# Side-chain changes in a minibinder against riboflavin kinase

The binder covers a patch of Nitrososphaerota riboflavin kinase where aromatic side chains from a helical segment and nearby loops lie among polar and charged residues. All structures and binding outcomes here are computational estimates, and none has been measured.

Target sequence: MNLLNLKERLLIFLAQSGAYTKSLNMSTSTIAQHLGTSQQSASRILIQLEQNGYIEKIIVGKTTLIRLTNKGLEELRSLYVILKSIFEKPMEIVLEGRVFSGLGEGFYYISLPQYFEQIRERVGFTPYPGTLNIQLLSKDSIENRMLLERIADIPIDGFTNGQRTYGGAKCIKALFNGEQEAALIFVERTHYGKDVVEVIAPVYLRGKYNLRDGDKVFLKITLKTSTQNNNVLNAEAK

Starting binder, 70 residues: MKFDADDFDSPKLRELIRYAIEHFDELSEEEFLAYAFLMVYEALDLEGEEPERFARGMGELFEEWHRRHQ

In silico complex, binder last:
Amino acid sequence: MNLLNLKERLLIFLAQSGAYTKSLNMSTSTIAQHLGTSQQSASRILIQLEQNGYIEKIIVGKTTLIRLTNKGLEELRSLYVILKSIFEKPMEIVLEGRVFSGLGEGFYYISLPQYFEQIRERVGFTPYPGTLNIQLLSKDSIENRMLLERIADIPIDGFTNGQRTYGGAKCIKALFNGEQEAALIFVERTHYGKDVVEVIAPVYLRGKYNLRDGDKVFLKITLKTSTQNNNVLNAEAK
Amino acid sequence: MKFDADDFDSPKLRELIRYAIEHFDELSEEEFLAYAFLMVYEALDLEGEEPERFARGMGELFEEWHRRHQ
Repeated sequence: MNLLNLKERLLIFLAQSGAYTKSLNMSTSTIAQHLGTSQQSASRILIQLEQNGYIEKIIVGKTTLIRLTNKGLEELRSLYVILKSIFEKPMEIVLEGRVFSGLGEGFYYISLPQYFEQIRERVGFTPYPGTLNIQLLSKDSIENRMLLERIADIPIDGFTNGQRTYGGAKCIKALFNGEQEAALIFVERTHYGKDVVEVIAPVYLRGKYNLRDGDKVFLKITLKTSTQNNNVLNAEAK
Repeated sequence: MKFDADDFDSPKLRELIRYAIEHFDELSEEEFLAYAFLMVYEALDLEGEEPERFARGMGELFEEWHRRHQ
């Protein structure tokens, strides 16, 4: 059984035939044969698509040419985006923001032996002491930051020294400005809201990029495709 | 700079802070970081509000060192 209705199948057929770059001389009998329906049904569907603005007809003498409109193409793109989101995870998440100076405490905390050693061992680089603070600019970046906090997979354990309890954190690896090895660090007892992200790296980021407060930066996080976790989906789809 | 050695009771910590402030134009990055780690180790047993005060002071010192060595 075909799960797409005849209107969707006709839009796809017109696009496959090139109706988005040029007008096509295509008969209702050709359309009907392709869709497996009557010429009368094909004609009604064409009329409905034109009435709803998905196609346009151009009459040249006794010939009628058919072209997809921008609305018709956008309908197909919407279907594509939905299907893509079901079968593919985004490989990359981007955060965009501006550098700011916080309380300045990141140097001390990252320098504590119990945090420093865990970062070196578990994140996989020796951190340059300190954190870079980034104020996120957009709703999309804030939503992405909240997602990244939930899925961050590198634990940094809290500890006590007899006088104080130091909270834990979670890290996830990232590329600063798309190129420099870094990680996001999500501290359990942060002073910041969900519109801030803290970055650690094996280099002094402000120096490397000559950053000042207010400068725009971005972080790119690559999520691994879950081919092993998708075994059941892939097997059933065959 | 608001980081002040006299804000801390530890004599060894005071000495390290004063030395770092007085000489950090002369310190290489490697030497500065070594002194910074020594100060953090001396600060591990600070109590009360001293740990947060030290953490902010270290941040100021770090930023000032980098500003002067641009």

The binder's second and third helices lie across target F107, Y108 and Y128, and the third also reaches target E105 and R164. Each round alters the best design so far and is compared with it.

## Round 1: F37L

Binder F37, in helix 2, rests against target S111, F116 and P129. Following F37L, predicted affinity decreases sharply. The variant cannot be placed reliably on the target, possibly because leucine fills less space than the ring.

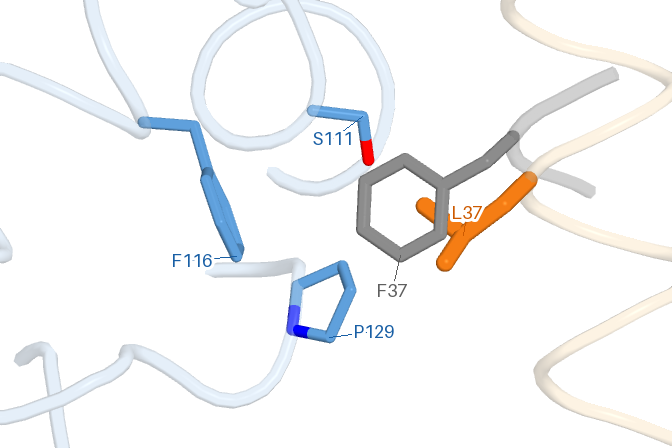
F37L beside target S111, F116 and P129, with the old side chain gray, the new one orange and target residues blue. Each close-up shows one of several predicted models, with close polar atoms joined by dashes; a bond that most other predictions lack is treated as absent in the text.

## Round 2: V40I

Binder V40, one turn along, touches target Y108, S111 and L112. The binder with V40I is a far weaker predicted hit. No dependable binding arrangement emerges, suggesting little room for an extra methyl group.

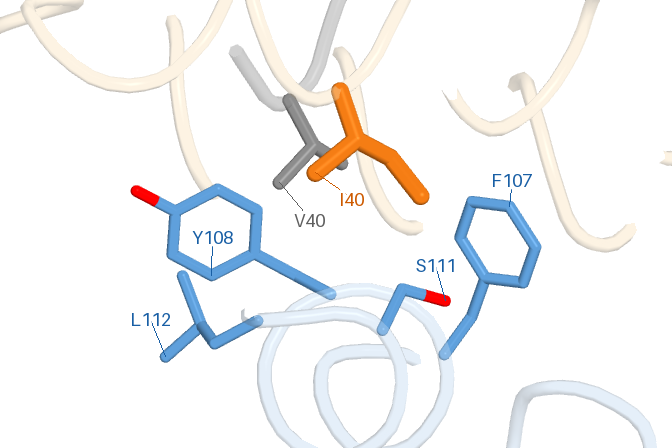
V40I with target F107, Y108, S111 and L112.

## Round 3: F54W

Binder F54, in helix 3, lies against target Y108. F54W is predicted to leave the binder much less able to bind. Its placement becomes uncertain, and the larger indole ring may not fit.

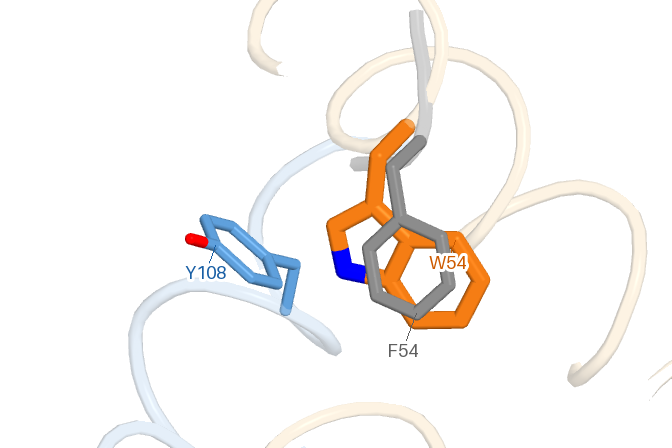
F54W, laid onto the earlier design's pose, beside target Y108.

## Round 4: F62N

Binder F62, in helix 3, contacts target F107, Y128 and Y204. When F62N is introduced, the modelled complex is much tighter, and the change is carried forward.

Asparagine gives up Y204 but stays against F107 and Y128, forming a hydrogen bond to the latter. Binder E29 loses its own hydrogen bond to Y128, while binder F32 now reaches F107. A smaller, polar residue probably lets the helices settle more closely around these rings.

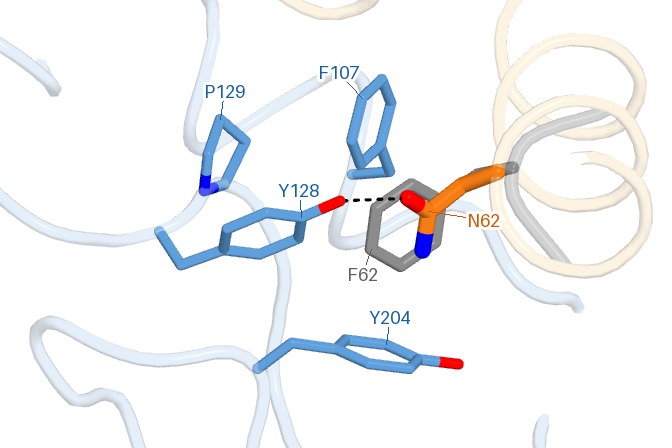
F62N with target F107, Y128, P129 and Y204.

## Round 5: F54S

Serine replaces the binder ring that meets target Y108. Predicted affinity falls steeply following F54S. Serine makes no lasting target contact, and binder F32 loses target F107, although binder Y41 and L44 gain target P113 and L112, respectively. Together with F54W, this suggests a space sized for phenylalanine.

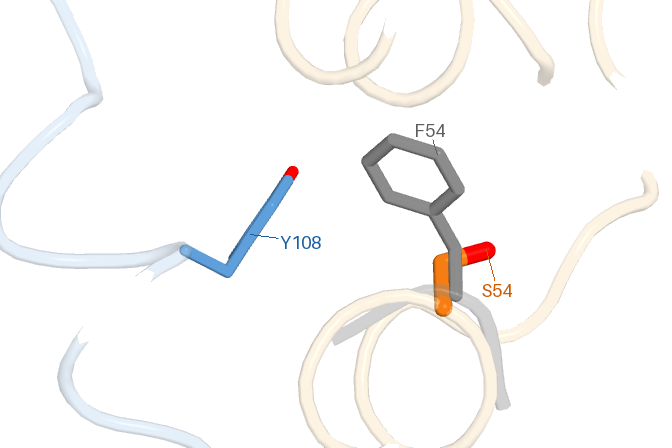
F54S beside target Y108.

## Round 6: E47D

Binder E47, in the loop between helices 2 and 3, has no persistent target contact in the best design so far. The binder with E47D is a comparable predicted hit, and the change is not kept. Aspartate only grazes target Q163, so the length of this acid seems unimportant.

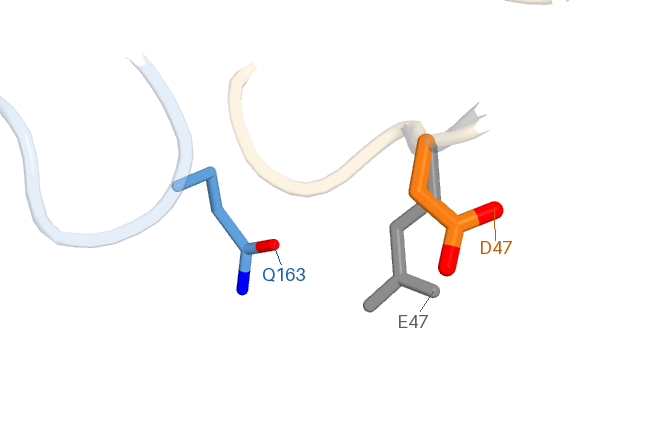
E47D beside target Q163.

## Round 7: P51E

Binder P51, early in helix 3, touches target R164. P51E is expected to leave the binder better able to bind, and it joins F62N in the best design so far.

Glutamate forms a salt bridge with R164, hydrogen bonds to target Y108 and Y166, and lies against Y108. The gain plausibly comes from its carboxylate, which can pair with arginine and tyrosine hydroxyls as the proline ring cannot.

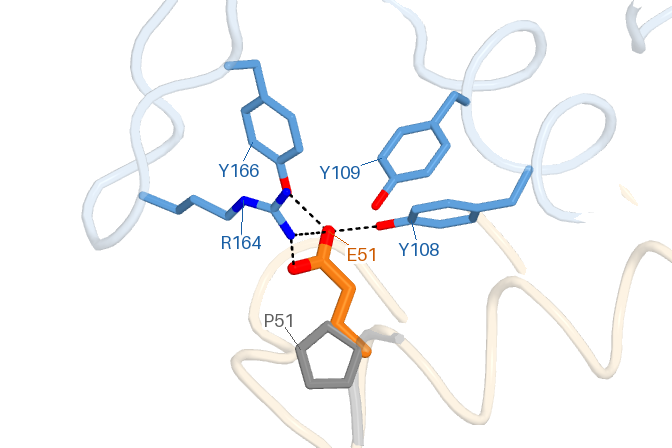
P51E with target Y108, Y109, R164 and Y166.

## Round 8: A36W

Binder A36, in helix 2, sits against target F107. With A36W, the computed complex is much weaker.

Tryptophan touches target F107 and P129 and hydrogen bonds to S111, while binder N62 gains a hydrogen bond to target Y204. However, binder F32 and L33 lose F107, and binder E29 loses target Y128. The bulky ring appears to make its contacts at the expense of its neighbors.

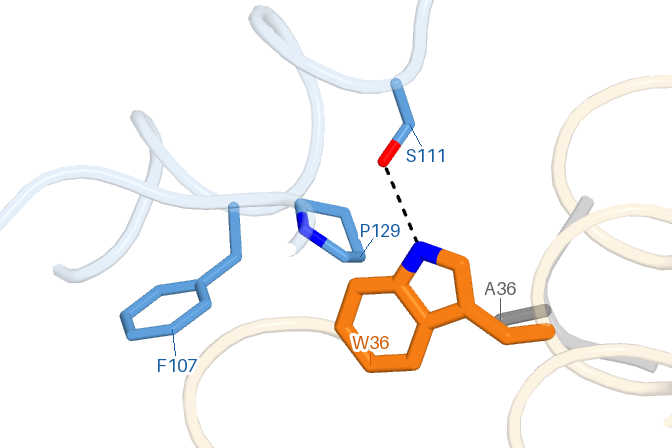
A36W with target F107, S111 and P129.

## Round 9: M58Y

Binder M58 meets target F107 from helix 3. Following M58Y, expected affinity decreases greatly. The complex is too uncertain to interpret, though a rigid ring may fit less readily than flexible methionine.

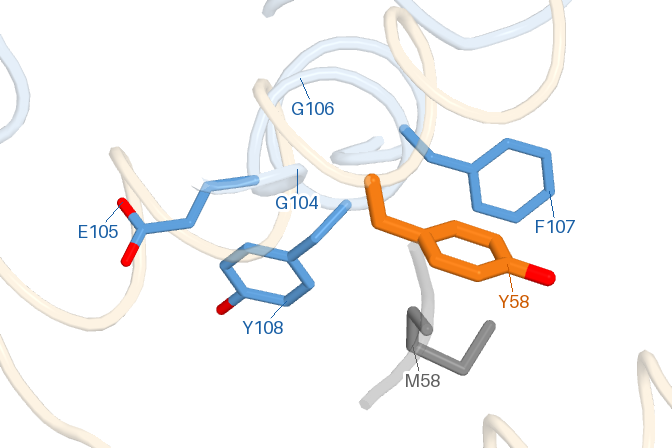
M58Y, laid onto the earlier design's pose, with target G104 through Y108.

## Round 10: L44E

Binder L44, at the end of helix 2, makes a backbone hydrogen bond with target N161. The binder with L44E is a similar hit in the predictions, so leucine stays. Glutamate only brushes N161, and side-chain identity seems to matter little here.

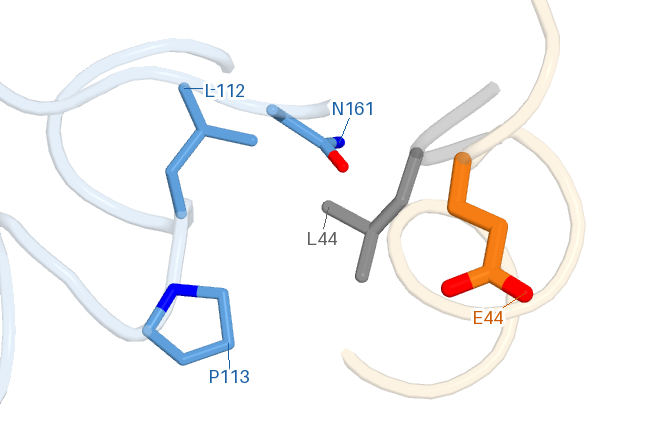
L44E with target L112, P113 and N161.

## Round 11: E52D

Binder E52, in helix 3, has only marginal contact with target E105. E52D is predicted to leave the binder about as able to bind, and it is not retained. Aspartate puts its negative charge near that of E105, but any repulsion appears minor.

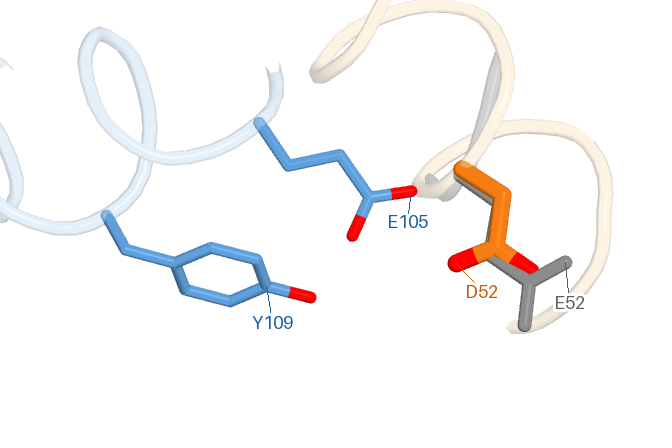
E52D with target E105 and Y109.

## Round 12: D45S+E47M+H66V

In the binder's loop, D45 has no stable target contact and E47 grazes target Q163. Binder H66, in helix 3, touches target Y128 and Y204 and hydrogen bonds to Y128. When D45S+E47M+H66V is introduced, the modelled complex is far weaker.

S45 still lacks a regular partner, M47 rests on Q163, and V66 keeps only Y204. Losing the hold on Y128 is a plausible cause, but the three changes are not separated.

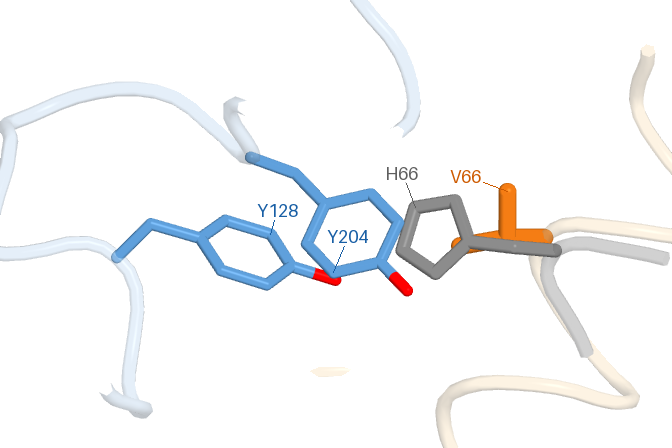
H66V with target Y128 and Y204.

## Round 13: F37L

Binder F37 still touches target S111, F116 and P129, now in a design carrying F62N+P51E. Predicted affinity decreases following F37L, less severely than in round 1. Leucine retains only S111, which supports the idea that the ring is needed to reach F116 and P129.

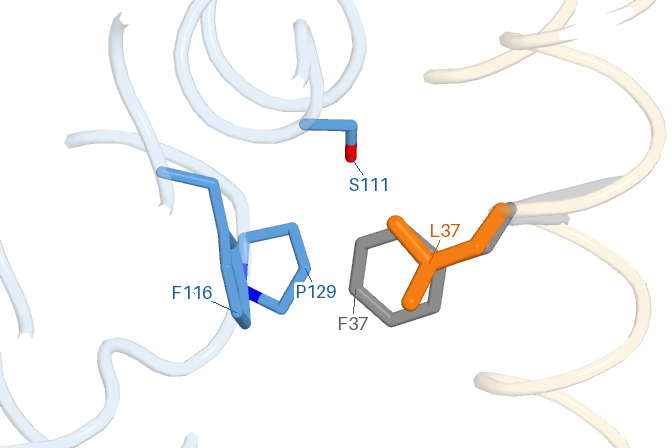
F37L with target S111, F116 and P129.

## Round 14: L33F

Binder L33, in helix 2, nestles among target F107, Y128 and P129. The binder with L33F is a much weaker computed hit. Phenylalanine keeps those partners, but binder E29 loses Y128 and binder F32 loses F107. As with A36W, added bulk probably holds this part of the helix away from the target.

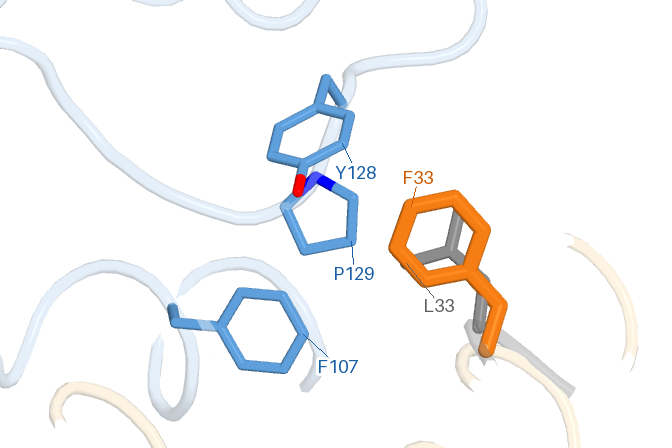
L33F with target F107, Y128 and P129.

## Round 15: F24L+E29L+E52K

Binder F24, in helix 1, has no sustained target contact, while E29, in helix 2, lies against target Y128 and E52 skims target E105. F24L+E29L+E52K is expected to leave the binder better able to bind, and all three changes are carried forward.

The contacts are essentially unchanged and do not explain the gain. Leucine may suit the Y128 ring, and lysine the charge of E105, but no single change can be credited.

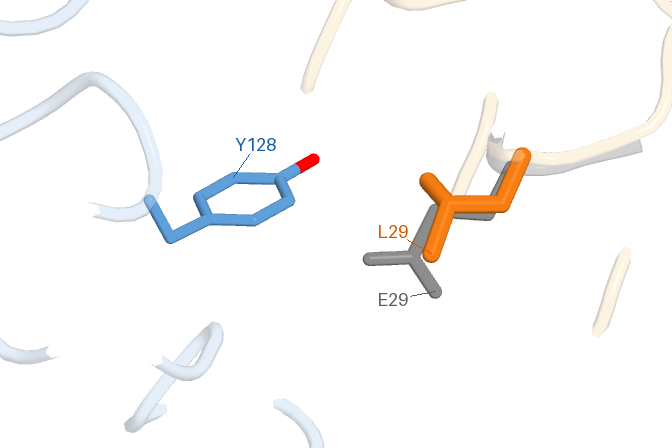
E29L beside target Y128.

## Round 16: V40M+N62F+H66L

Binder V40 touches target Y108, S111 and L112. Binder N62 and H66 both hydrogen bond to target Y128, with N62 also against F107 and H66 against Y204. With V40M+N62F+H66L, the predicted complex is far weaker.

No reliable placement is found. Crowding at position 40 and removal of the polar partners of Y128 would both agree with earlier rounds, though their shares are unknown.

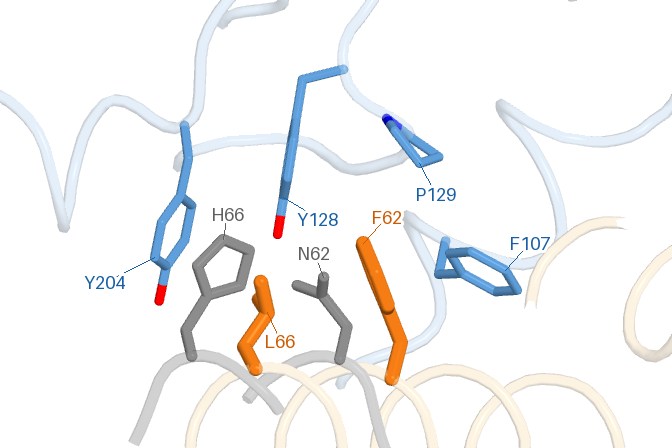
N62F+H66L with target F107, Y128, P129 and Y204.

## The resulting design

The best design overall carries F24L+E29L+P51E+E52K+F62N. It has a confidently modelled interface and is predicted to bind far better than the starting binder.

Final sequence: MKFDADDFDSPKLRELIRYAIEHLDELSLEEFLAYAFLMVYEALDLEGEEEKRFARGMGELNEEWHRRHQ

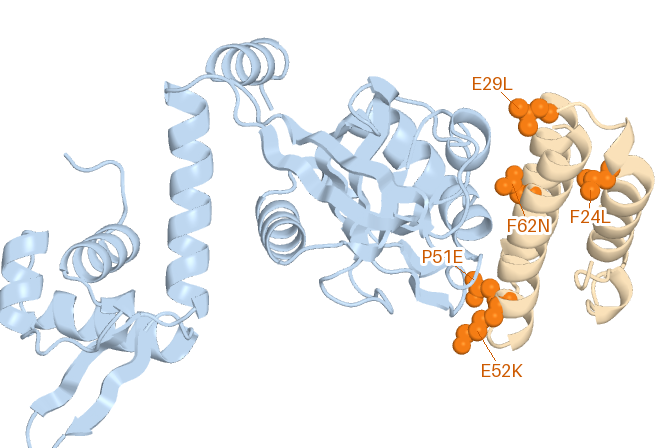
The whole final complex, with the target pale blue, the binder pale orange and side chains that differ from the start as orange spheres.

## What this target wants from a binder

The predictions favor a closely fitted hydrophobic center. Binder L33, a small A36 and a flexible M58 surround target F107, compact V40 and aromatic F54 meet target Y108, and F37 reaches target F116 and P129.

Around that center, they favor matched polar groups: glutamate at binder position 51 for target R164, Y108 and Y166, and asparagine at 62 for target Y128. Histidine at 66 and leucine at 29 also appear to suit Y128, although that evidence comes only from combined changes. Binder positions 44, 47 and 52 tolerate the single changes tried.

The predictions argue against larger side chains at binder positions 33, 36, 40, 54 and 58, smaller ones at 37 and 54, and phenylalanine at 62.